The target was an excisionase-family DNA binding domain-containing protein from Sphingomonadaceae.

Target sequence: MRKRQRKSSTVGNSDAAAIRPLCVTINEAADMLSLGRTSIYQLIAEGALVAIKIGTCTRVTTASLDQFTEQLASRQA

Starting binder: SNMFAAWIEQLQAAQASPDPIKGVENMIASLKRQIAENKKKGSKEAKRRVRVYKIMLKLTKKLLRILKREAANQ

Predicted structure:
């Protein structure tokens, strides 16, 4: 006699390491939105994304990226 | 305020419509017309609008691909 099966061997956690920082670089923001760097700067200038400066580096807050993409996806559809 | 807020409202309305793919396709056509119209103007503000509309167009096209992929998976 034996147990039926161990358990599903496909207990996947392939995305378990998706930890998002509080802000990202301009290049990272561009990659996430599939836009160019110039477009990210334009979105910041229009107030659609929020940027902070850390020394000489400009970073985009992940909160503003998440808010922007959520508005695009519309959960009221 | 502004162009992005109006565009987001239109995008949400298209996605809630009876035919979301058609609604988003109509928005793409409208953005292309707005780009063409503003390119004929030479003002600094018209050039800014073209830059903004091009960003909206690119994002709207990305949404269309997602909607079509989801429809194909139904």
């Amino acid at each position: 006699m034996r147990k039926r099966q161990r358990k599903s061997s496909t207990v996947g956690n392939s995305d378990a390491a998706a930890i998002r920082p509080l802000c990202v670089t301009i290049n990272e923001a561009a990659d996430m939105l599939s836009l160019g760097r110039t477009s990210i700067y334009q979105l910041i200038a229009e107030g659609a994304l929020v940027a902070i400066k850390i020394g000489t580096c400009t970073r985009v807050t992940t909160a503003s990226l998440d808010q922007f993409t959520e508005q695009l996806a519309s959960r009221q559809a | 305020s502004n162009m992005f807020a109006a565009w987001i409202e239109q995008l949400q309305a298209a996605q809630a419509s009876p035919d979301p793919i058609k609604g988003v396709e109509n928005m793409i056509a409208s953005l292309k017309r707005q780009i063409a119209e503003n390119k004929k103007k030479g003002s600094k503000e018209a050039k800014r609008r073209v830059r903004v509309y091009k960003i909206m167009l690119k994002l709207t096209k990305k949404l269309l691909r997602i909607l079509k992929r989801e429809a194909a998976n139904q």

All structures and binding outcomes described here were predicted by computation, and none came from an assay.

## Trial 1

The binder received I to L at position 8 and K to R at position 58. The predicted verdict was greatly reduced binding. I8, in helix 1, had rested on target Q71, and K58, in helix 3, on target L35. Although both substitutions were conservative, the variant could not be placed reliably on the target, and their effects could not be separated. The starting binder remained the template.

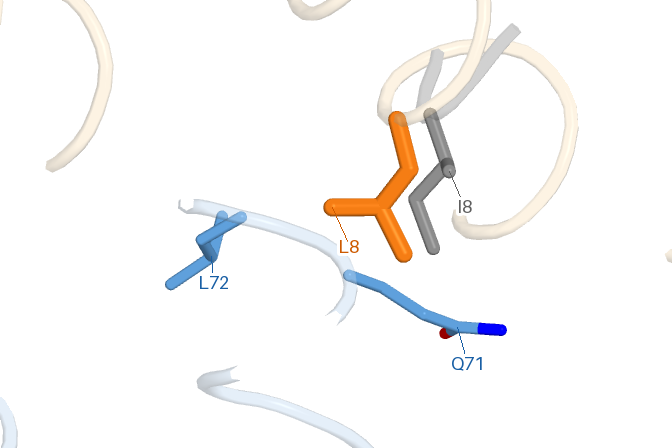
I to L at position 8 near Q71 and L72, with the old side chain gray, the new one orange and target residues blue. Dashes in these pictures mark polar contacts in a single prediction; the text counts only contacts that most of the models share.

## Trial 2

Following L to Q at position 63, the binder was predicted to bind much more tightly. In helix 3, leucine had grazed target L72, while glutamine grazed both L72 and A73. Such light contacts did not explain the gain, though an amide may suit an edge where backbone groups are within reach. This variant became the template.

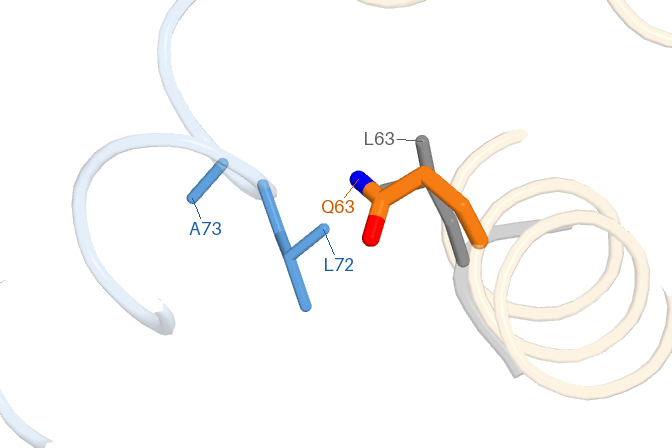
L to Q at position 63, with target L72 and A73.

## Trial 3

F to V at position 4 and Q to D at position 63 yielded a binder expected to grip far less firmly than the template. No dependable complex emerged. The F4 ring in helix 1 had covered target L43, E46, A48 and F68, a largely nonpolar patch that valine was probably too small to fill. Aspartate, shorter than glutamine and charged, may also have contributed.

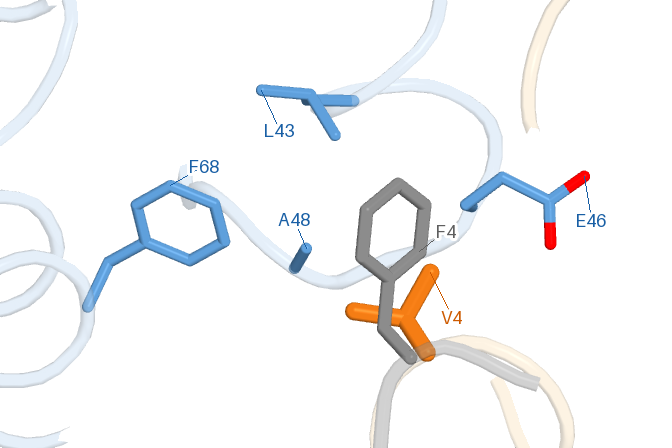
F to V at position 4, with target L43, E46, A48 and F68.

## Trial 4

For A to S at position 16 with V to A at position 52, the computed verdict was reduced binding. Binder residue 16 went from brushing target R75 to hydrogen bonding with the Q76 backbone. V52 had lain against target Q42 and E46, whereas alanine only skimmed Q42. Neighboring contacts also shifted, leaving the cause unresolved.

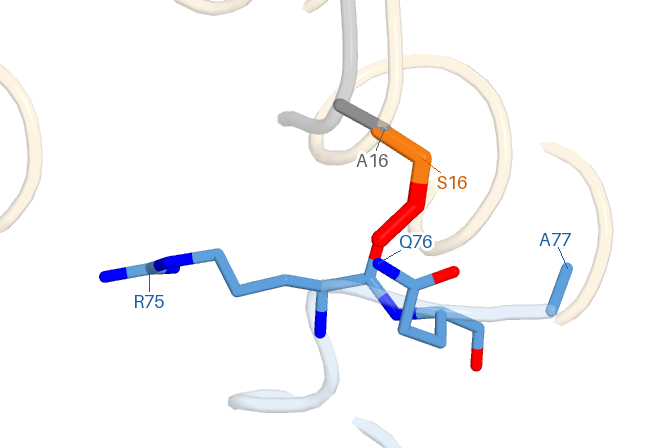
A to S at position 16, with target R75, Q76 and A77.

## Trial 5

After Q to H at position 12 and K to Y at position 62, modelled binding was far weaker. Histidine kept the hydrogen bond to the target's Q71 backbone and added one to that of S74. However, tyrosine lost the lysine's bond to target S34, and binder Q15 lost its bonds to the L72 and S74 backbone. These losses may have outweighed the added bond.

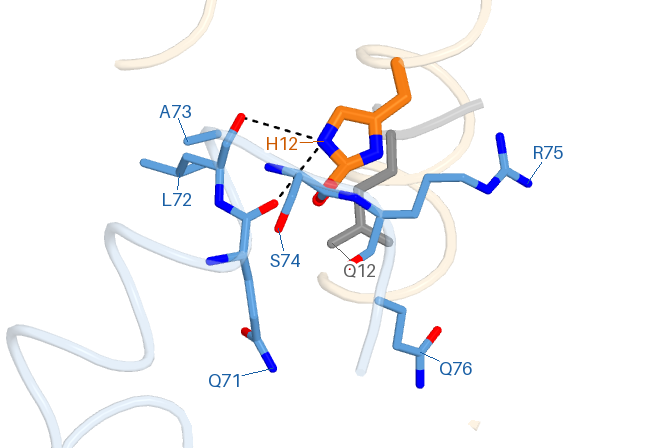
Q to H at position 12, with target residues Q71 through Q76.

## Trial 6

Q to V at position 63 gave a binder predicted to hold the target much less firmly. Valine stayed marginally in touch with target L72 but no longer reached A73. Since both leucine and valine fared far worse than glutamine, the site appeared to prefer a long polar side chain.

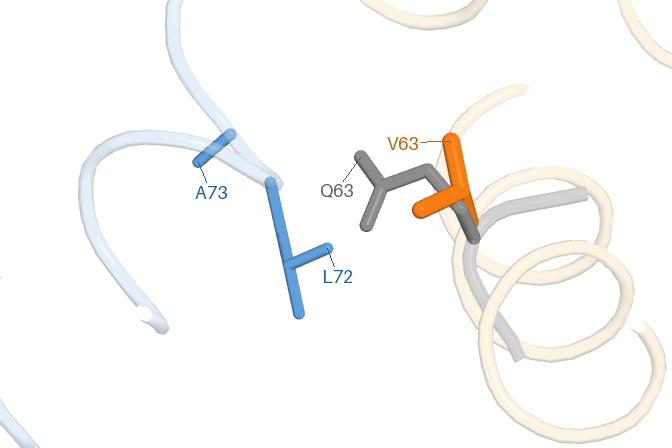
Q to V at position 63, with target L72 and A73.

## Trial 7

The next substitutions were A to V at position 16 and I to V at position 55. The predicted result was sharply reduced binding. V16 made fuller contact with target R75, and V55 kept the isoleucine's partners, target S39, Q42 and L43. Binder Q15 lost its bond to the S74 backbone. Either added bulk beside Q15 or a looser fit at position 55 could have been responsible.

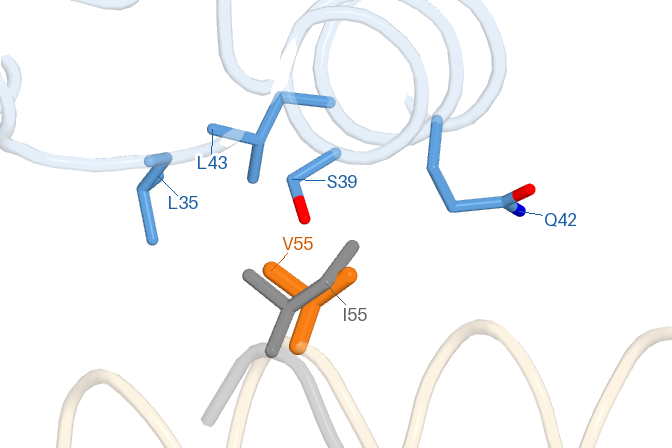
I to V at position 55, with target L35, S39, Q42 and L43.

## Trial 8

Following R to G at position 51, the binder was expected to bind less tightly. Arginine had hydrogen bonded to target Q42, which glycine scarcely contacted. The binder's R48 backbone picked up a bond to Q42, apparently without compensating. Glycine's flexibility may also have destabilized helix 3.

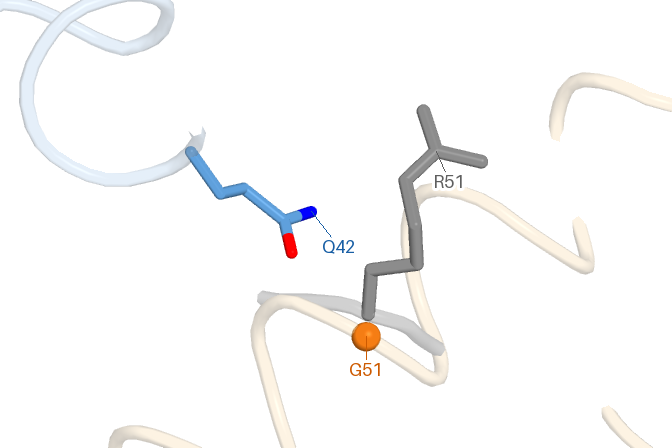
R to G at position 51, with target Q42.

## Trial 9

L to M at position 59 produced a weaker predicted grip than the template's. Methionine retained the leucine's contacts with target L35 and F68 and also reached L72, while binder K58 and K62 gained bonds to the target backbone. The contacts did not account for the decline, although ordering a more flexible side chain may have carried a cost.

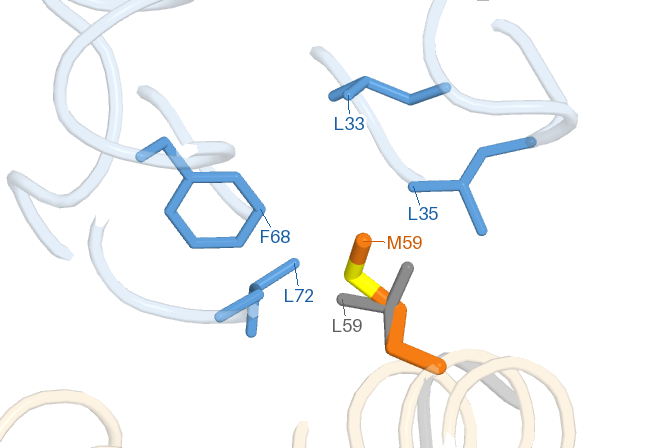
L to M at position 59, with target L33, L35, F68 and L72.

## Trial 10

For I to R at position 8 with L to I at position 59, the modelled verdict was greatly reduced binding. R8 stayed against target Q71 and bonded to the Q67 backbone, and I59 added L72 to its nonpolar partners. Binder Q63 gained a bond to the L72 backbone, but Q12 and Q15 lost theirs to Q71 and S74, suggesting that helix 1 sat less well.

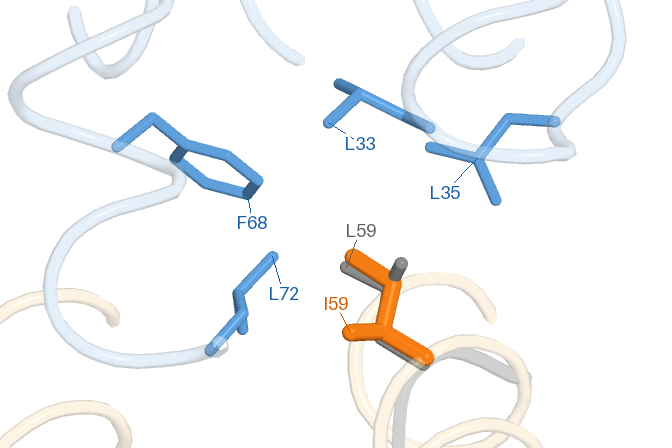
L to I at position 59, with target L33, L35, F68 and L72.

## Trial 11

With V to S at position 52, the binder was predicted to bind about as tightly as the template. Serine exchanged the valine's packing against target Q42 and E46 for a hydrogen bond to Q42, plausibly an even trade on this polar surface. The template kept valine.

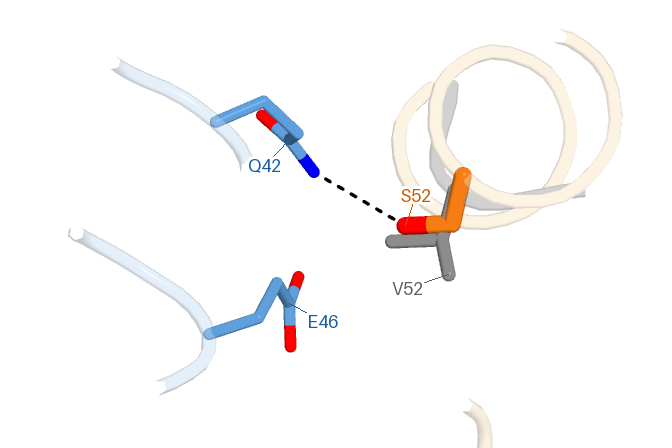
V to S at position 52, with target Q42 and E46.

## Trial 12

L to Y at position 67 yielded a binder computed to grip less firmly. Leucine had brushed target R75, while tyrosine found no lasting partner. Binder Q12 and Q15 lost their interactions with target S74, and L59 its contact with L35. Despite new backbone bonds from binder K58 and K62, the larger ring may have disturbed the fit indirectly.

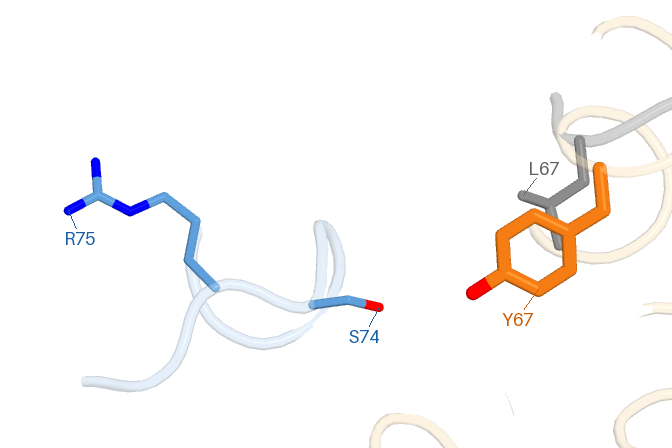
L to Y at position 67, with target S74 and R75.

## Trial 13

The predicted verdict on R to E at position 48 was reduced binding. Arginine had formed a salt bridge with target E46. Glutamate hydrogen bonded to target Q42 but placed a negative charge near E46, probably turning attraction into repulsion.

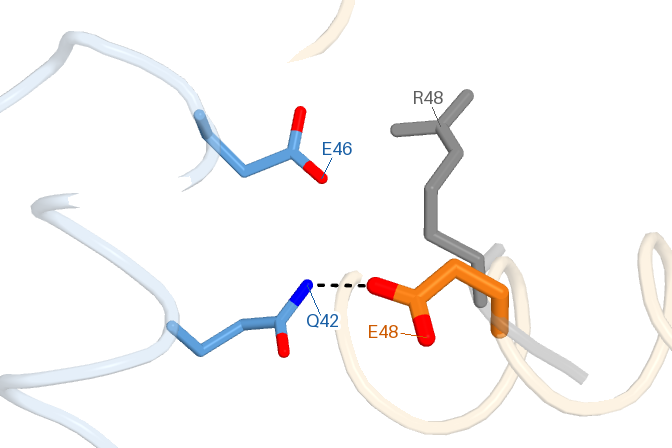
R to E at position 48, with target Q42 and E46.

## Trial 14

Following A to I at position 16 and L to I at position 59, expected binding was much weaker. I16 pressed against target R75, and I59 again reached L72. The binder lost both the Q15 bond to the S74 backbone and a salt bridge from E70 to R75. Crowding near R75 was one possible cause, though neither substitution was tested alone.

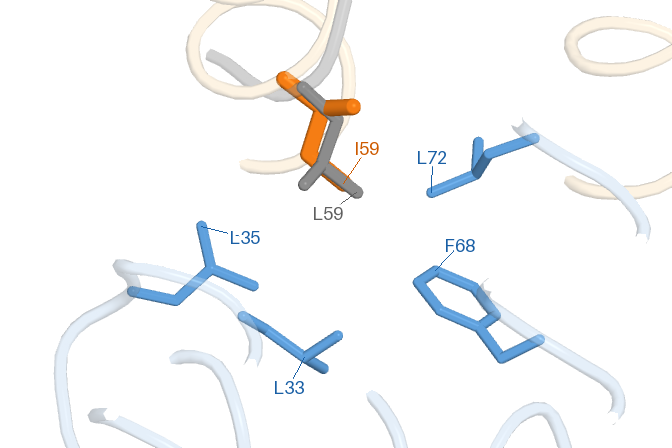
L to I at position 59, with target L33, L35, F68 and L72.

## Trial 15

A to L at position 16 and K to V at position 58 gave a looser predicted hold on the target. L16 lay across target R75 and Q76, and V58 preserved the contact with L35. As with valine and isoleucine at position 16, binder Q15 lost its bond to S74, hinting that bulk there interfered with it.

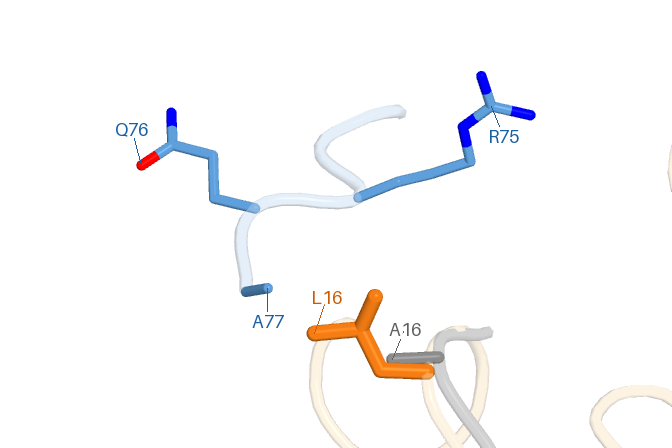
A to L at position 16, with target R75, Q76 and A77.

## Trial 16

For S to F at position 1 with F to Y at position 4, the computed verdict was greatly reduced binding. The binder's first residue lost its slight contact with target E46. Y4 kept target A48 and F68 and hydrogen bonded to Q71, but left L43 and E46. Its hydroxyl may have drawn the ring away from part of the patch.

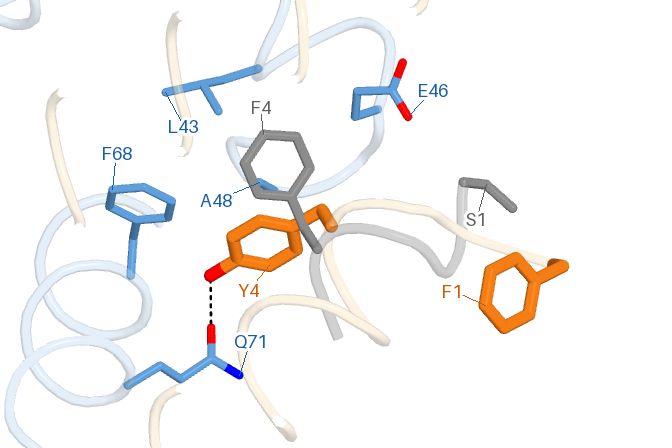
F to Y at position 4 and S to F at position 1, with target L43, E46, A48, F68 and Q71.

## Trial 17

After Q to I at position 12 and K to M at position 62, the binder was predicted to bind far less tightly. I12 gave up target Q71 and S74 for contact with Q76 and A77, while M62 touched S34 without bonding to it. Neither nonpolar side chain could supply the original hydrogen bond, and a new one from binder K58 to the S34 backbone was apparently insufficient.

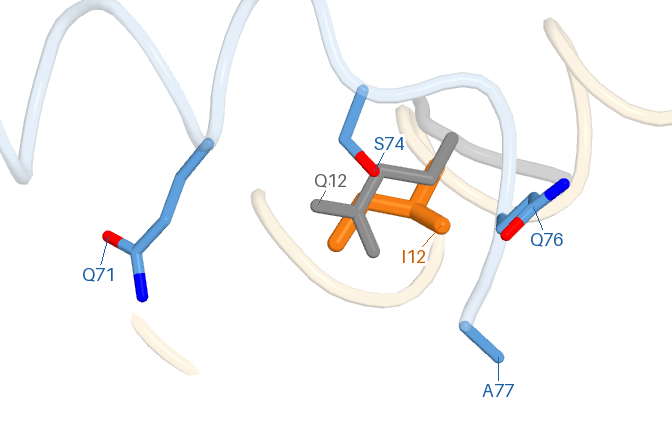
Q to I at position 12, with target Q71, S74, Q76 and A77.

## Trial 18

F to S at position 4 and R to Q at position 48 yielded a much weaker modelled grip. The binder's placement became uncertain. The pair removed both the ring covering target L43 and F68 and the charge paired with E46, and either loss could have mattered.

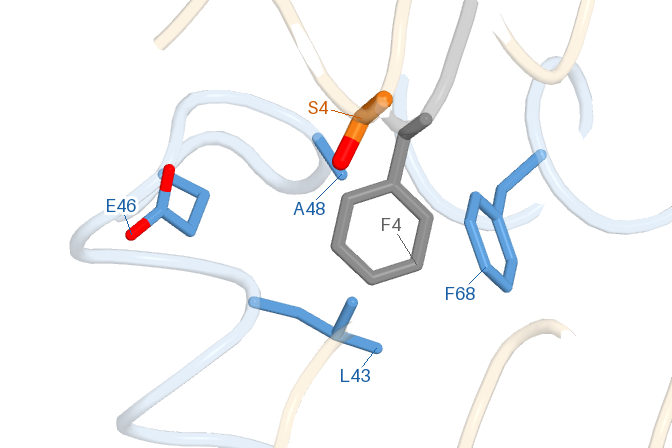
F to S at position 4, with target L43, E46, A48 and F68.

## Trial 19

The predicted verdict on W to Y at position 7 with R to A at position 69 was improved binding. Tyrosine touched target L72 more lightly than tryptophan had, and binder L59 now met that residue. Position 69 had no persistent target contact before or after. The contacts left the gain largely unexplained, and neither substitution could be credited alone. This variant became the template.

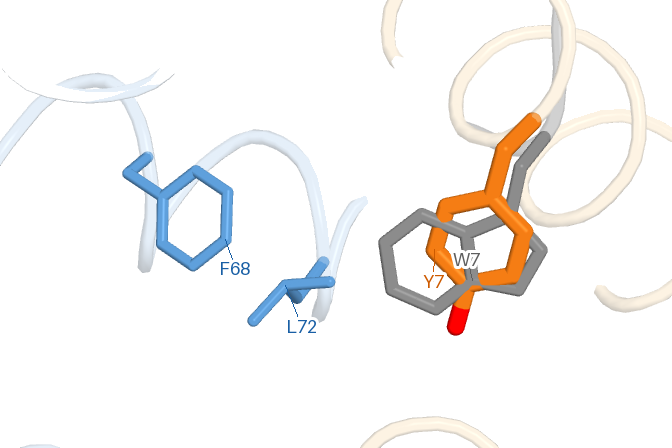
W to Y at position 7, with target F68 and L72.

## Final design

The best design carried L to Q at position 63, W to Y at position 7 and R to A at position 69. It was predicted to bind far better than the starting binder, with a confidently modelled interface.

Final sequence: SNMFAAYIEQLQAAQASPDPIKGVENMIASLKRQIAENKKKGSKEAKRRVRVYKIMLKLTKKQLRILKAEAANQ

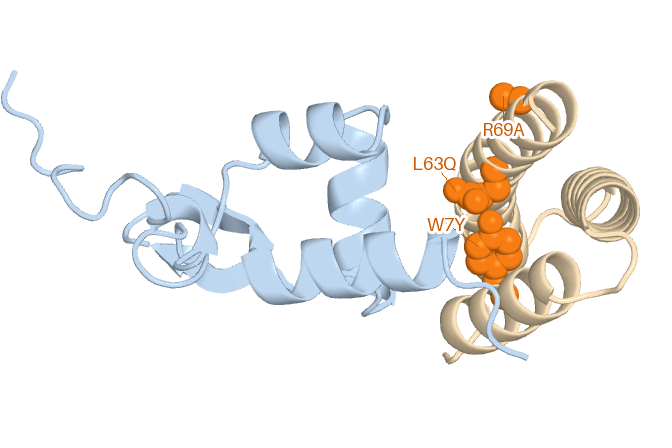
The final complex, with the target pale blue, the binder pale orange and side chains that differ from the start as orange spheres.

## What the predictions favored

The favored binder covered the target's L43, F68 and L72 with nonpolar side chains: F4, I8, L11, I55 and L59. Every variant lacking F4 fared far worse, though each carried a second substitution, and leucine outperformed methionine at position 59.

Along the target backbone from Q71 to R75, the predictions favored glutamine at binder positions 12, 15 and 63. Position 63 gave the clearest evidence, and in the final model it hydrogen bonded to the L72 backbone. Target E46 and Q42 were well served by binder R48 and R51, while position 52 accepted valine or serine.

The changes to avoid were a negative charge facing target E46, glycine at binder position 51, leucine or valine at 63, tyrosine at 67 and, less certainly, bulk at 16. Added contacts often came with weaker predicted binding, and every variant that lost the bond from binder Q15 to the target's S74 backbone fared worse.